User: A phenylalanine on a loop of bacterial dihydrofolate reductase, the target here, lies against both helices of a 74-residue minibinder.

The target sequence is: MSVPAPKPRTLSLIAAVAANGAIGKDNDLLWHHPLDQKHFRATTMGCPVIMGRRTWDSLPERFRPLPGRRNVVVTRNPDLHAPGAEVAHTLEEALVRTADADKVFVMGGGQLYAAALPLADELVLTEIHAAYDADTFFPDWPRTAFEEVSREEHHAQGDGQPGFAFVTHRRRR

The starting binder is: HSMTPGERAERYRYLVSRAEPLQDILEPLQREQRRLRRAGLTGTGPSRAVDAAVEDLEEKIMPILYIIIQIFGQ

Predicted structure:
Amino acid sequence: MSVPAPKPRTLSLIAAVAANGAIGKDNDLLWHHPLDQKHFRATTMGCPVIMGRRTWDSLPERFRPLPGRRNVVVTRNPDLHAPGAEVAHTLEEALVRTADADKVFVMGGGQLYAAALPLADELVLTEIHAAYDADTFFPDWPRTAFEEVSREEHHAQGDGQPGFAFVTHRRRR
Amino acid sequence: HSMTPGERAERYRYLVSRAEPLQDILEPLQREQRRLRRAGLTGTGPSRAVDAAVEDLEEKIMPILYIIIQIFGQ
Repeated sequence: MSVPAPKPRTLSLIAAVAANGAIGKDNDLLWHHPLDQKHFRATTMGCPVIMGRRTWDSLPERFRPLPGRRNVVVTRNPDLHAPGAEVAHTLEEALVRTADADKVFVMGGGQLYAAALPLADELVLTEIHAAYDADTFFPDWPRTAFEEVSREEHHAQGDGQPGFAFVTHRRRR
Repeated sequence: HSMTPGERAERYRYLVSRAEPLQDILEPLQREQRRLRRAGLTGTGPSRAVDAAVEDLEEKIMPILYIIIQIFGQ
């Protein structure tokens, strides 16, 4: 057996996921909530975040990188210049670059979630209690391979908005 | 229903316009924060005040950036 490449102590995927797995519909906002926006920042602050090229490009240049966190952009483009971020050409390279970190987050998009899932130690999900039409989905994961280790439930308020929960799933050892 | 290209551009400009005034305040504070760190003055009263102001502005900007990523970066 070869020696595994170095990786961070914990690789975590962070996402807001609808009941049907939806995470995005082309150029449209499926769901948002101020508590989820705050949760994203509070959860990832101080940790490296790994993102795809599309996610990086969506930010106006003045607002790159996301503050308070190492930003690592995964792209197959060998010539990408990303001031303020580190560039990796594979997910595995991104993990090697962040191997000194206790925890690293993958923040999307969908292709990067799919590539990262087999390696993920935990999933930090905002689970939205509604289904949405979508063209981008969080990958199916083997539920029996993970254990729910925390849940913060936010019940529907009768205002037409769905309930949701912040749920952490950890891969069983 | 997907947004048209025109609607997309308007939404992007709107979100950026909400973040830009906050960023205008944040950037001088970040410069001061770096100056205090280089001077070895972290942990002082003035340094803590600057750190708190930076954190407050980042908390206000981040939700806007998160929405941009959710719409345009997935």

How should I read comparisons between variants?

Expert: All structures and binding outcomes here come from computer prediction, not measurement. Every change is to the binder, and each variant is compared with the parent, the best design so far.

User: Does tyrosine 12 to alanine, with glutamate 55 to glutamine, disrupt association?

Expert: Yes, predicted association weakens. In the first helix, Tyr12 hydrogen-bonds to the backbone of target Ser58 and rests against Pro60, while alanine makes no lasting contact. Position 55 only grazes target Arg41 either way, so losing the tyrosine may matter more.

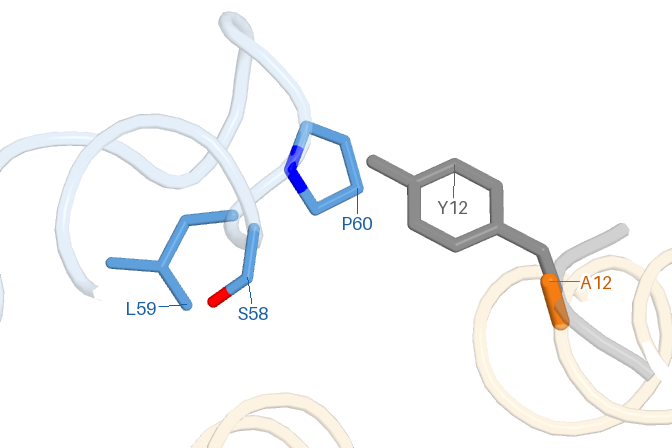
Tyrosine 12 to alanine near Ser58 and Pro60, with the old side chain gray, the new one orange and target residues blue. Here and below, any dashes link polar atoms that lie close in one sampled model; the description keeps to bonds found in a majority of the models.

User: Is alanine 19 to valine, with tyrosine 66 to asparagine, expected to keep, gain or lose binding?

Expert: It is expected to lose heavily, with no reliable bound arrangement. In the parent, Ala19 touches the target's loop phenylalanine, Phe63. Tyr66, in the second helix, hydrogen-bonds to target Asp36 and lies against Gln37 and Phe40. Asparagine may be too short for that role, or valine too bulky for its own.

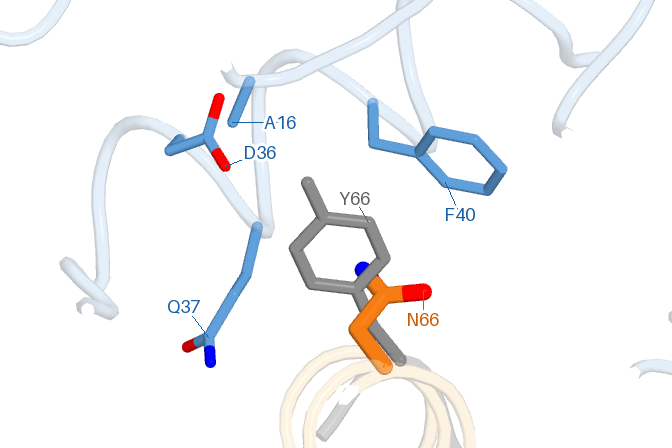
Tyrosine 66 to asparagine, with target Asp36, Gln37 and Phe40.

User: Summarise the effect of aspartate 24 to tyrosine with tyrosine 66 to isoleucine.

Expert: Greatly reduced predicted binding. Tyr24 merely leans on target Arg62, where aspartate forms a salt bridge. Ile66 still meets target Gln37 and Phe40 but cannot hydrogen-bond to Asp36. Either polar loss could be responsible.

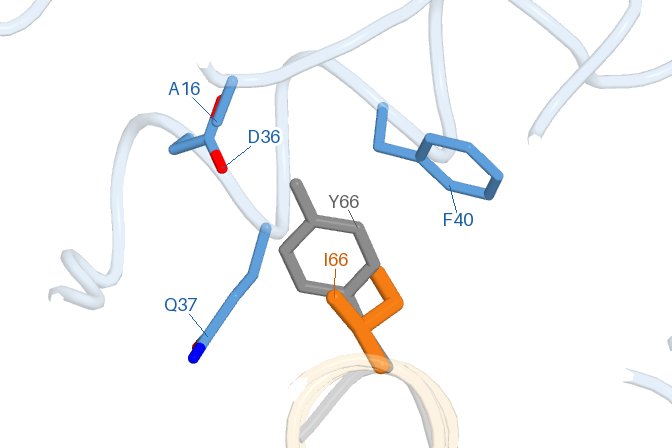
Tyrosine 66 to isoleucine, with target Asp36, Gln37 and Phe40.

User: Does aspartate 24 to serine, with glutamate 58 to proline, disrupt association?

Expert: Yes, in the prediction. Ser24 trades the salt bridge to target Arg62 for a hydrogen bond, though the binder's Glu20 now pairs with that arginine. Pro58 gives up glutamate's salt bridge to target Arg41 and may also strain the second helix.

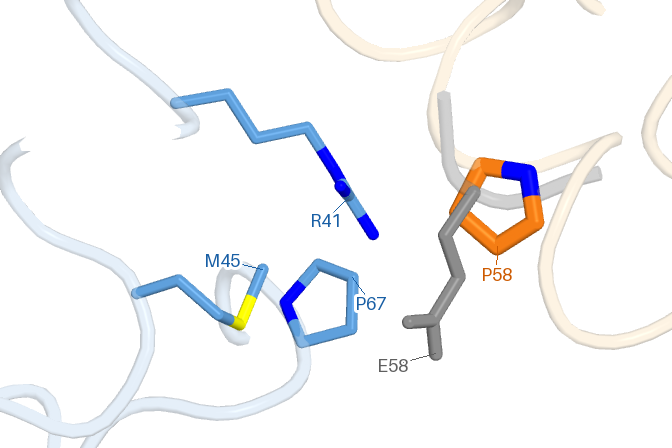
Glutamate 58 to proline, with target Arg41 and Pro67.

User: Should glutamate 59 to lysine, with tyrosine 66 to glutamate, keep, gain or lose binding?

Expert: A large loss is predicted, and no dependable complex emerges. The parent's Glu59 pairs with target Arg41, and its Tyr66 bonds to target Asp36. Both replacements would bring like charges together, so repulsion is plausible.

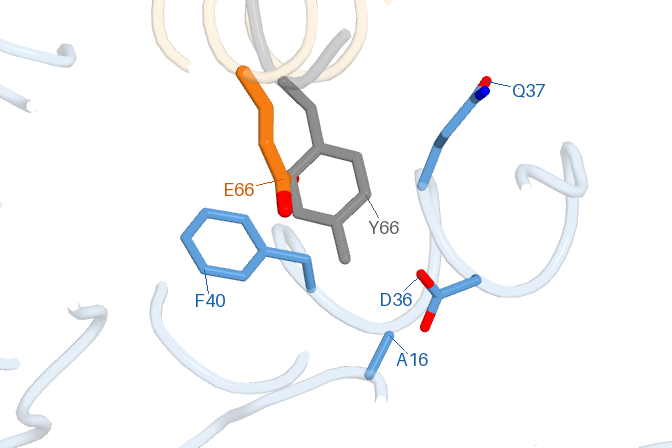
Tyrosine 66 to glutamate, laid onto the parent's pose, with target Asp36, Gln37 and Phe40.

User: Sum up tyrosine 12 to valine with isoleucine 61 to leucine.

Expert: Predicted binding is about the same. Val12 loses the tyrosine's contacts, and Leu61 only brushes target Phe63, which isoleucine lies against. However, the binder's Val16 now meets Phe63 and its Gln23 bonds to the backbone of target Arg62, perhaps compensating. Tyr12 therefore seems dispensable in some settings.

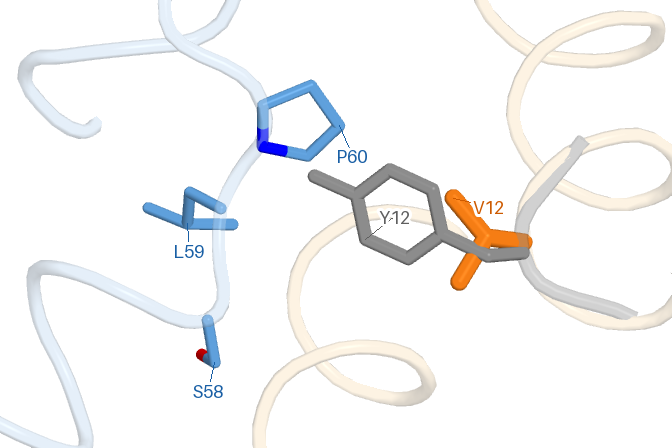
Tyrosine 12 to valine, with target Ser58 and Pro60.

User: Does tyrosine 66 to lysine, with isoleucine 71 to leucine, disrupt association?

Expert: Yes, predicted association falls sharply. Lys66 forms a salt bridge with target Asp36 and still touches Gln37 and Phe40, while Leu71 keeps target Leu29 and adds Asp28. The binder's Leu65 and Ile69 lose target Leu66, and its Ile67 loses Gln37. Opposite charge may be a poor substitute for an aromatic ring here.

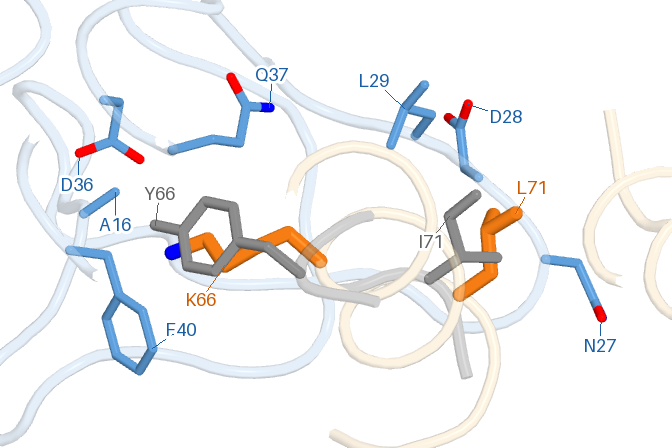
Tyrosine 66 to lysine and isoleucine 71 to leucine, with target Asp28, Leu29, Asp36, Gln37 and Phe40.

User: Is glutamate 58 to arginine, with tyrosine 66 to phenylalanine, likely to keep, gain or lose binding?

Expert: It is predicted to lose binding. Arg58 keeps target Pro67 but forfeits the salt bridge to Arg41. Phe66, lacking the hydroxyl, leaves target Asp36 and lies against Phe40, Arg41 and Leu66. The loss is milder than with the other replacements of Tyr66, suggesting the ring helps, though the accompanying changes differ.

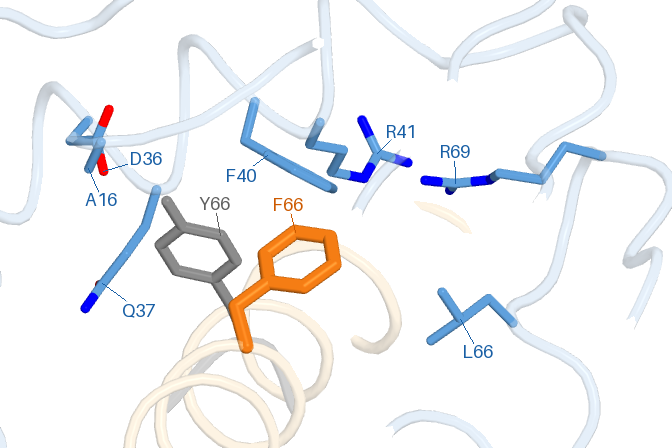
Tyrosine 66 to phenylalanine, with target Asp36, Phe40, Arg41 and Leu66.

User: Summarise glutamine 23 to lysine with phenylalanine 72 to tyrosine.

Expert: Enhanced predicted binding, so this becomes the parent. Lys23 keeps glutamine's contacts with target Arg62 and Phe63 and adds a hydrogen bond to the Arg62 backbone. Position 72 only skims target Arg54 and Ser58 either way, while the binder's Ile68 gains target Pro60. The added bond may help, but neither change is tested alone.

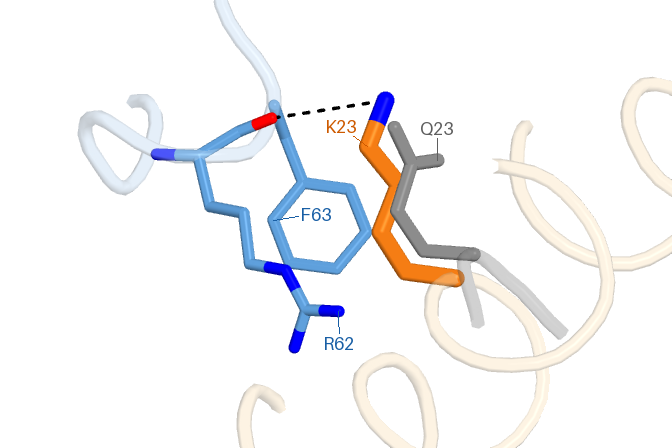
Glutamine 23 to lysine, with target Arg62 and Phe63.

User: Does aspartate 24 to arginine, with leucine 65 to methionine, disrupt association?

Expert: Yes, severely in the prediction. Arg24 loses aspartate's salt bridge to target Arg62 and finds no stable partner. Met65 touches target Leu59 and Phe63 as leucine does, making the charge reversal the likelier cause.

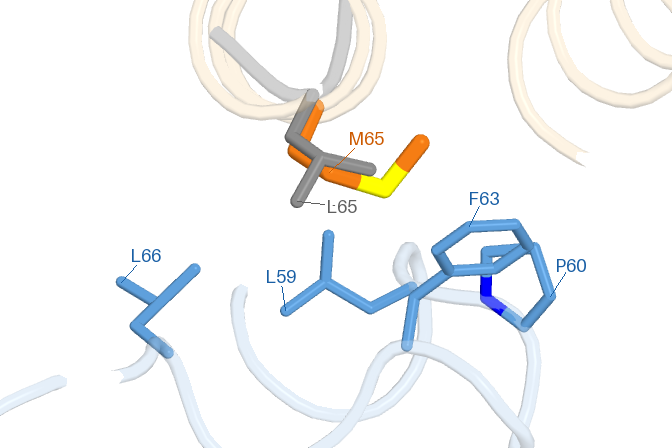
Leucine 65 to methionine, with target Leu59 and Phe63.

User: Would arginine 11 to leucine, with glutamate 55 to aspartate, keep, gain or lose binding?

Expert: It is expected to keep it. Leu11 gives up only a faint contact with target Leu29. In this parent Glu55 forms a salt bridge with target Arg41, which the shorter aspartate hardly reaches, so that bridge appears expendable.

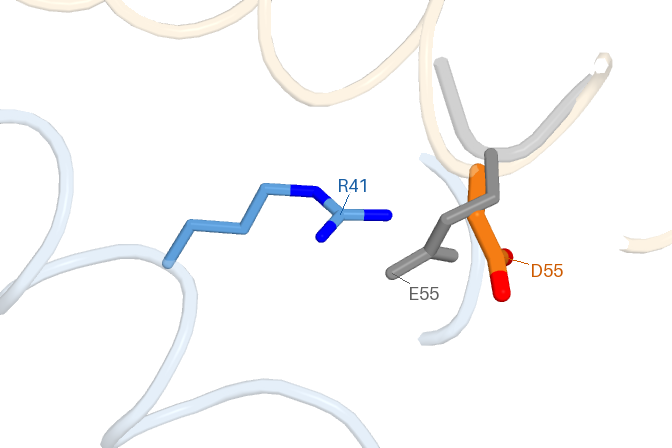
Glutamate 55 to aspartate, with target Arg41.

User: Sum up arginine 8 to glutamine with arginine 11 to glutamine.

Expert: Essentially unaltered predicted binding. Gln8 loses the salt bridge to target Asp26 but still hydrogen-bonds to Asn27, which the binder's Tyr72 now touches too. Gln11 grazes target Asn27 instead of Leu29. This edge seems not to need positive charge.

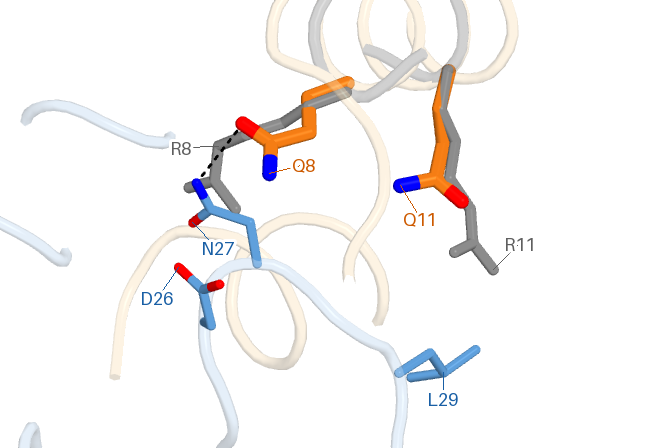
Arginine 8 to glutamine and arginine 11 to glutamine, with target Asp26, Asn27 and Leu29.

User: Does tyrosine 12 to aspartate, with glutamate 27 to glycine, disrupt association?

Expert: Yes, drastically, with no trustworthy complex predicted. The changes remove the side chains that bond to the target's Ser58 backbone and Arg62, respectively. Since valine can be tolerated at position 12, the cause may be aspartate's charge, the lost salt bridge or glycine loosening the helix.

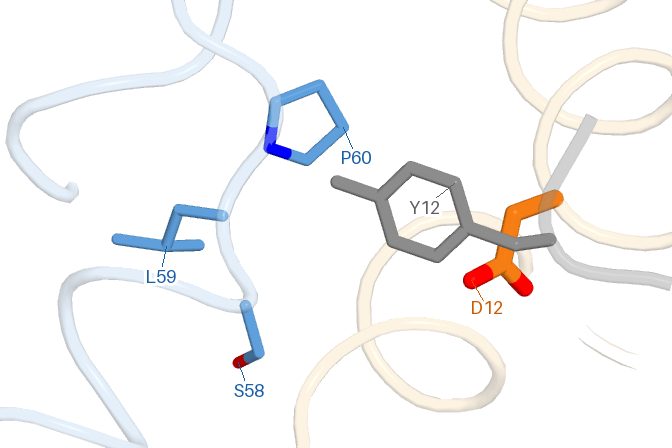
Tyrosine 12 to aspartate, with target Ser58 and Pro60.

User: Is alanine 19 to glycine, with isoleucine 69 to leucine, expected to keep, gain or lose binding?

Expert: A steep loss is expected. Gly19 scarcely reaches target Phe63, which alanine touches. Leu69 keeps target Thr55 and Leu59 and adds Leu66 and Met107, but bonds to target Asn27 and Arg41 vanish elsewhere. Glycine may destabilise the first helix, or leucine may shift the fit.

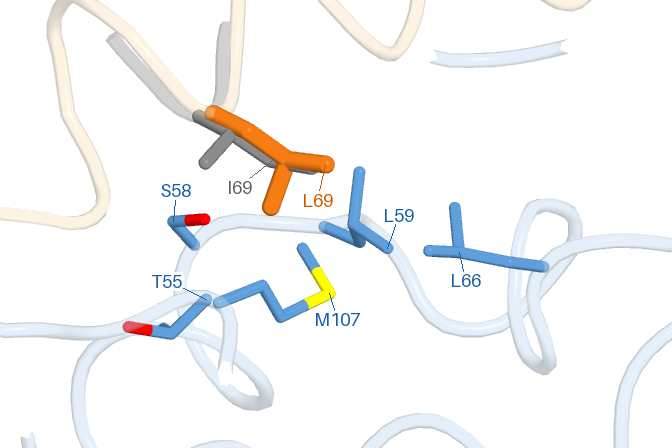
Isoleucine 69 to leucine, with target Thr55, Leu59, Leu66 and Met107.

User: Summarise arginine 11 to phenylalanine with proline 63 to alanine.

Expert: Enhanced predicted binding, and both changes carry forward. Phe11 loses arginine's faint touch on target Leu29 and has no regular partner, while Ala63 meets target Gln37 as proline does. These contacts do not explain the gain. Removing proline may steady the second helix, and the binder's Glu20 and Glu59 gain contacts with target Arg62 and Lys38, respectively.

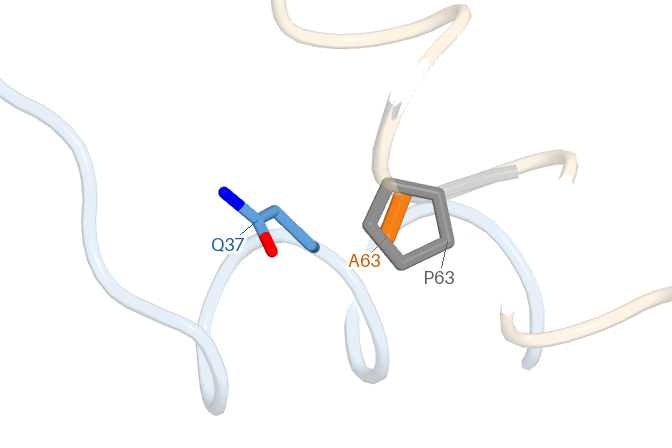
Proline 63 to alanine, with target Gln37.

User: Which design is best overall, and what does this target want?

Expert: The best carries Lys23, Tyr72, Phe11 and Ala63, and is predicted to bind far better than the start.

Its sequence is: HSMTPGERAEFYRYLVSRAEPLKDILEPLQREQRRLRRAGLTGTGPSRAVDAAVEDLEEKIMAILYIIIQIYGQ

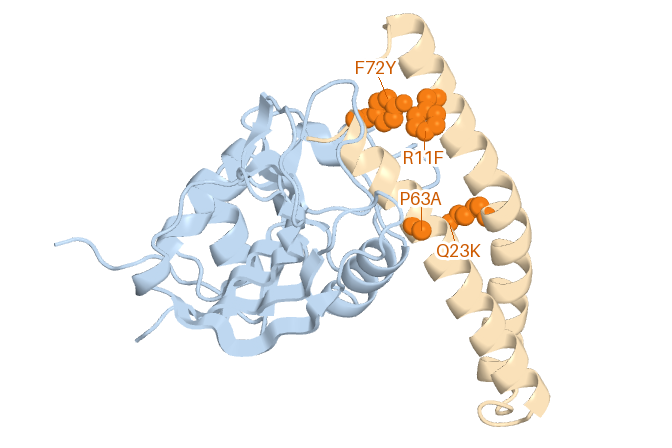
The whole final complex, with the target pale blue, the binder pale orange and side chains that differ from the start as orange spheres.

Because changes come in pairs, individual roles remain inferences. The predictions favor tyrosine at binder position 66, with its ring against target Phe40 and its hydroxyl at Asp36. They favor acidic side chains at binder positions 24 and 27 for target Arg62, and at 58 and perhaps 59 near target Arg41 and Lys38.

The favored nonpolar surface sets the binder's Ala19, Ile61 and Leu65 around target Phe63, Met62 against target Phe40, and Ile69 against target Leu59. Lysine suits binder position 23, while positions 8, 11 and 55 appear flexible. The predictions argue against replacing Tyr66, placing positive charge where those favored acids face the target's arginines, and introducing glycine or proline within the helices.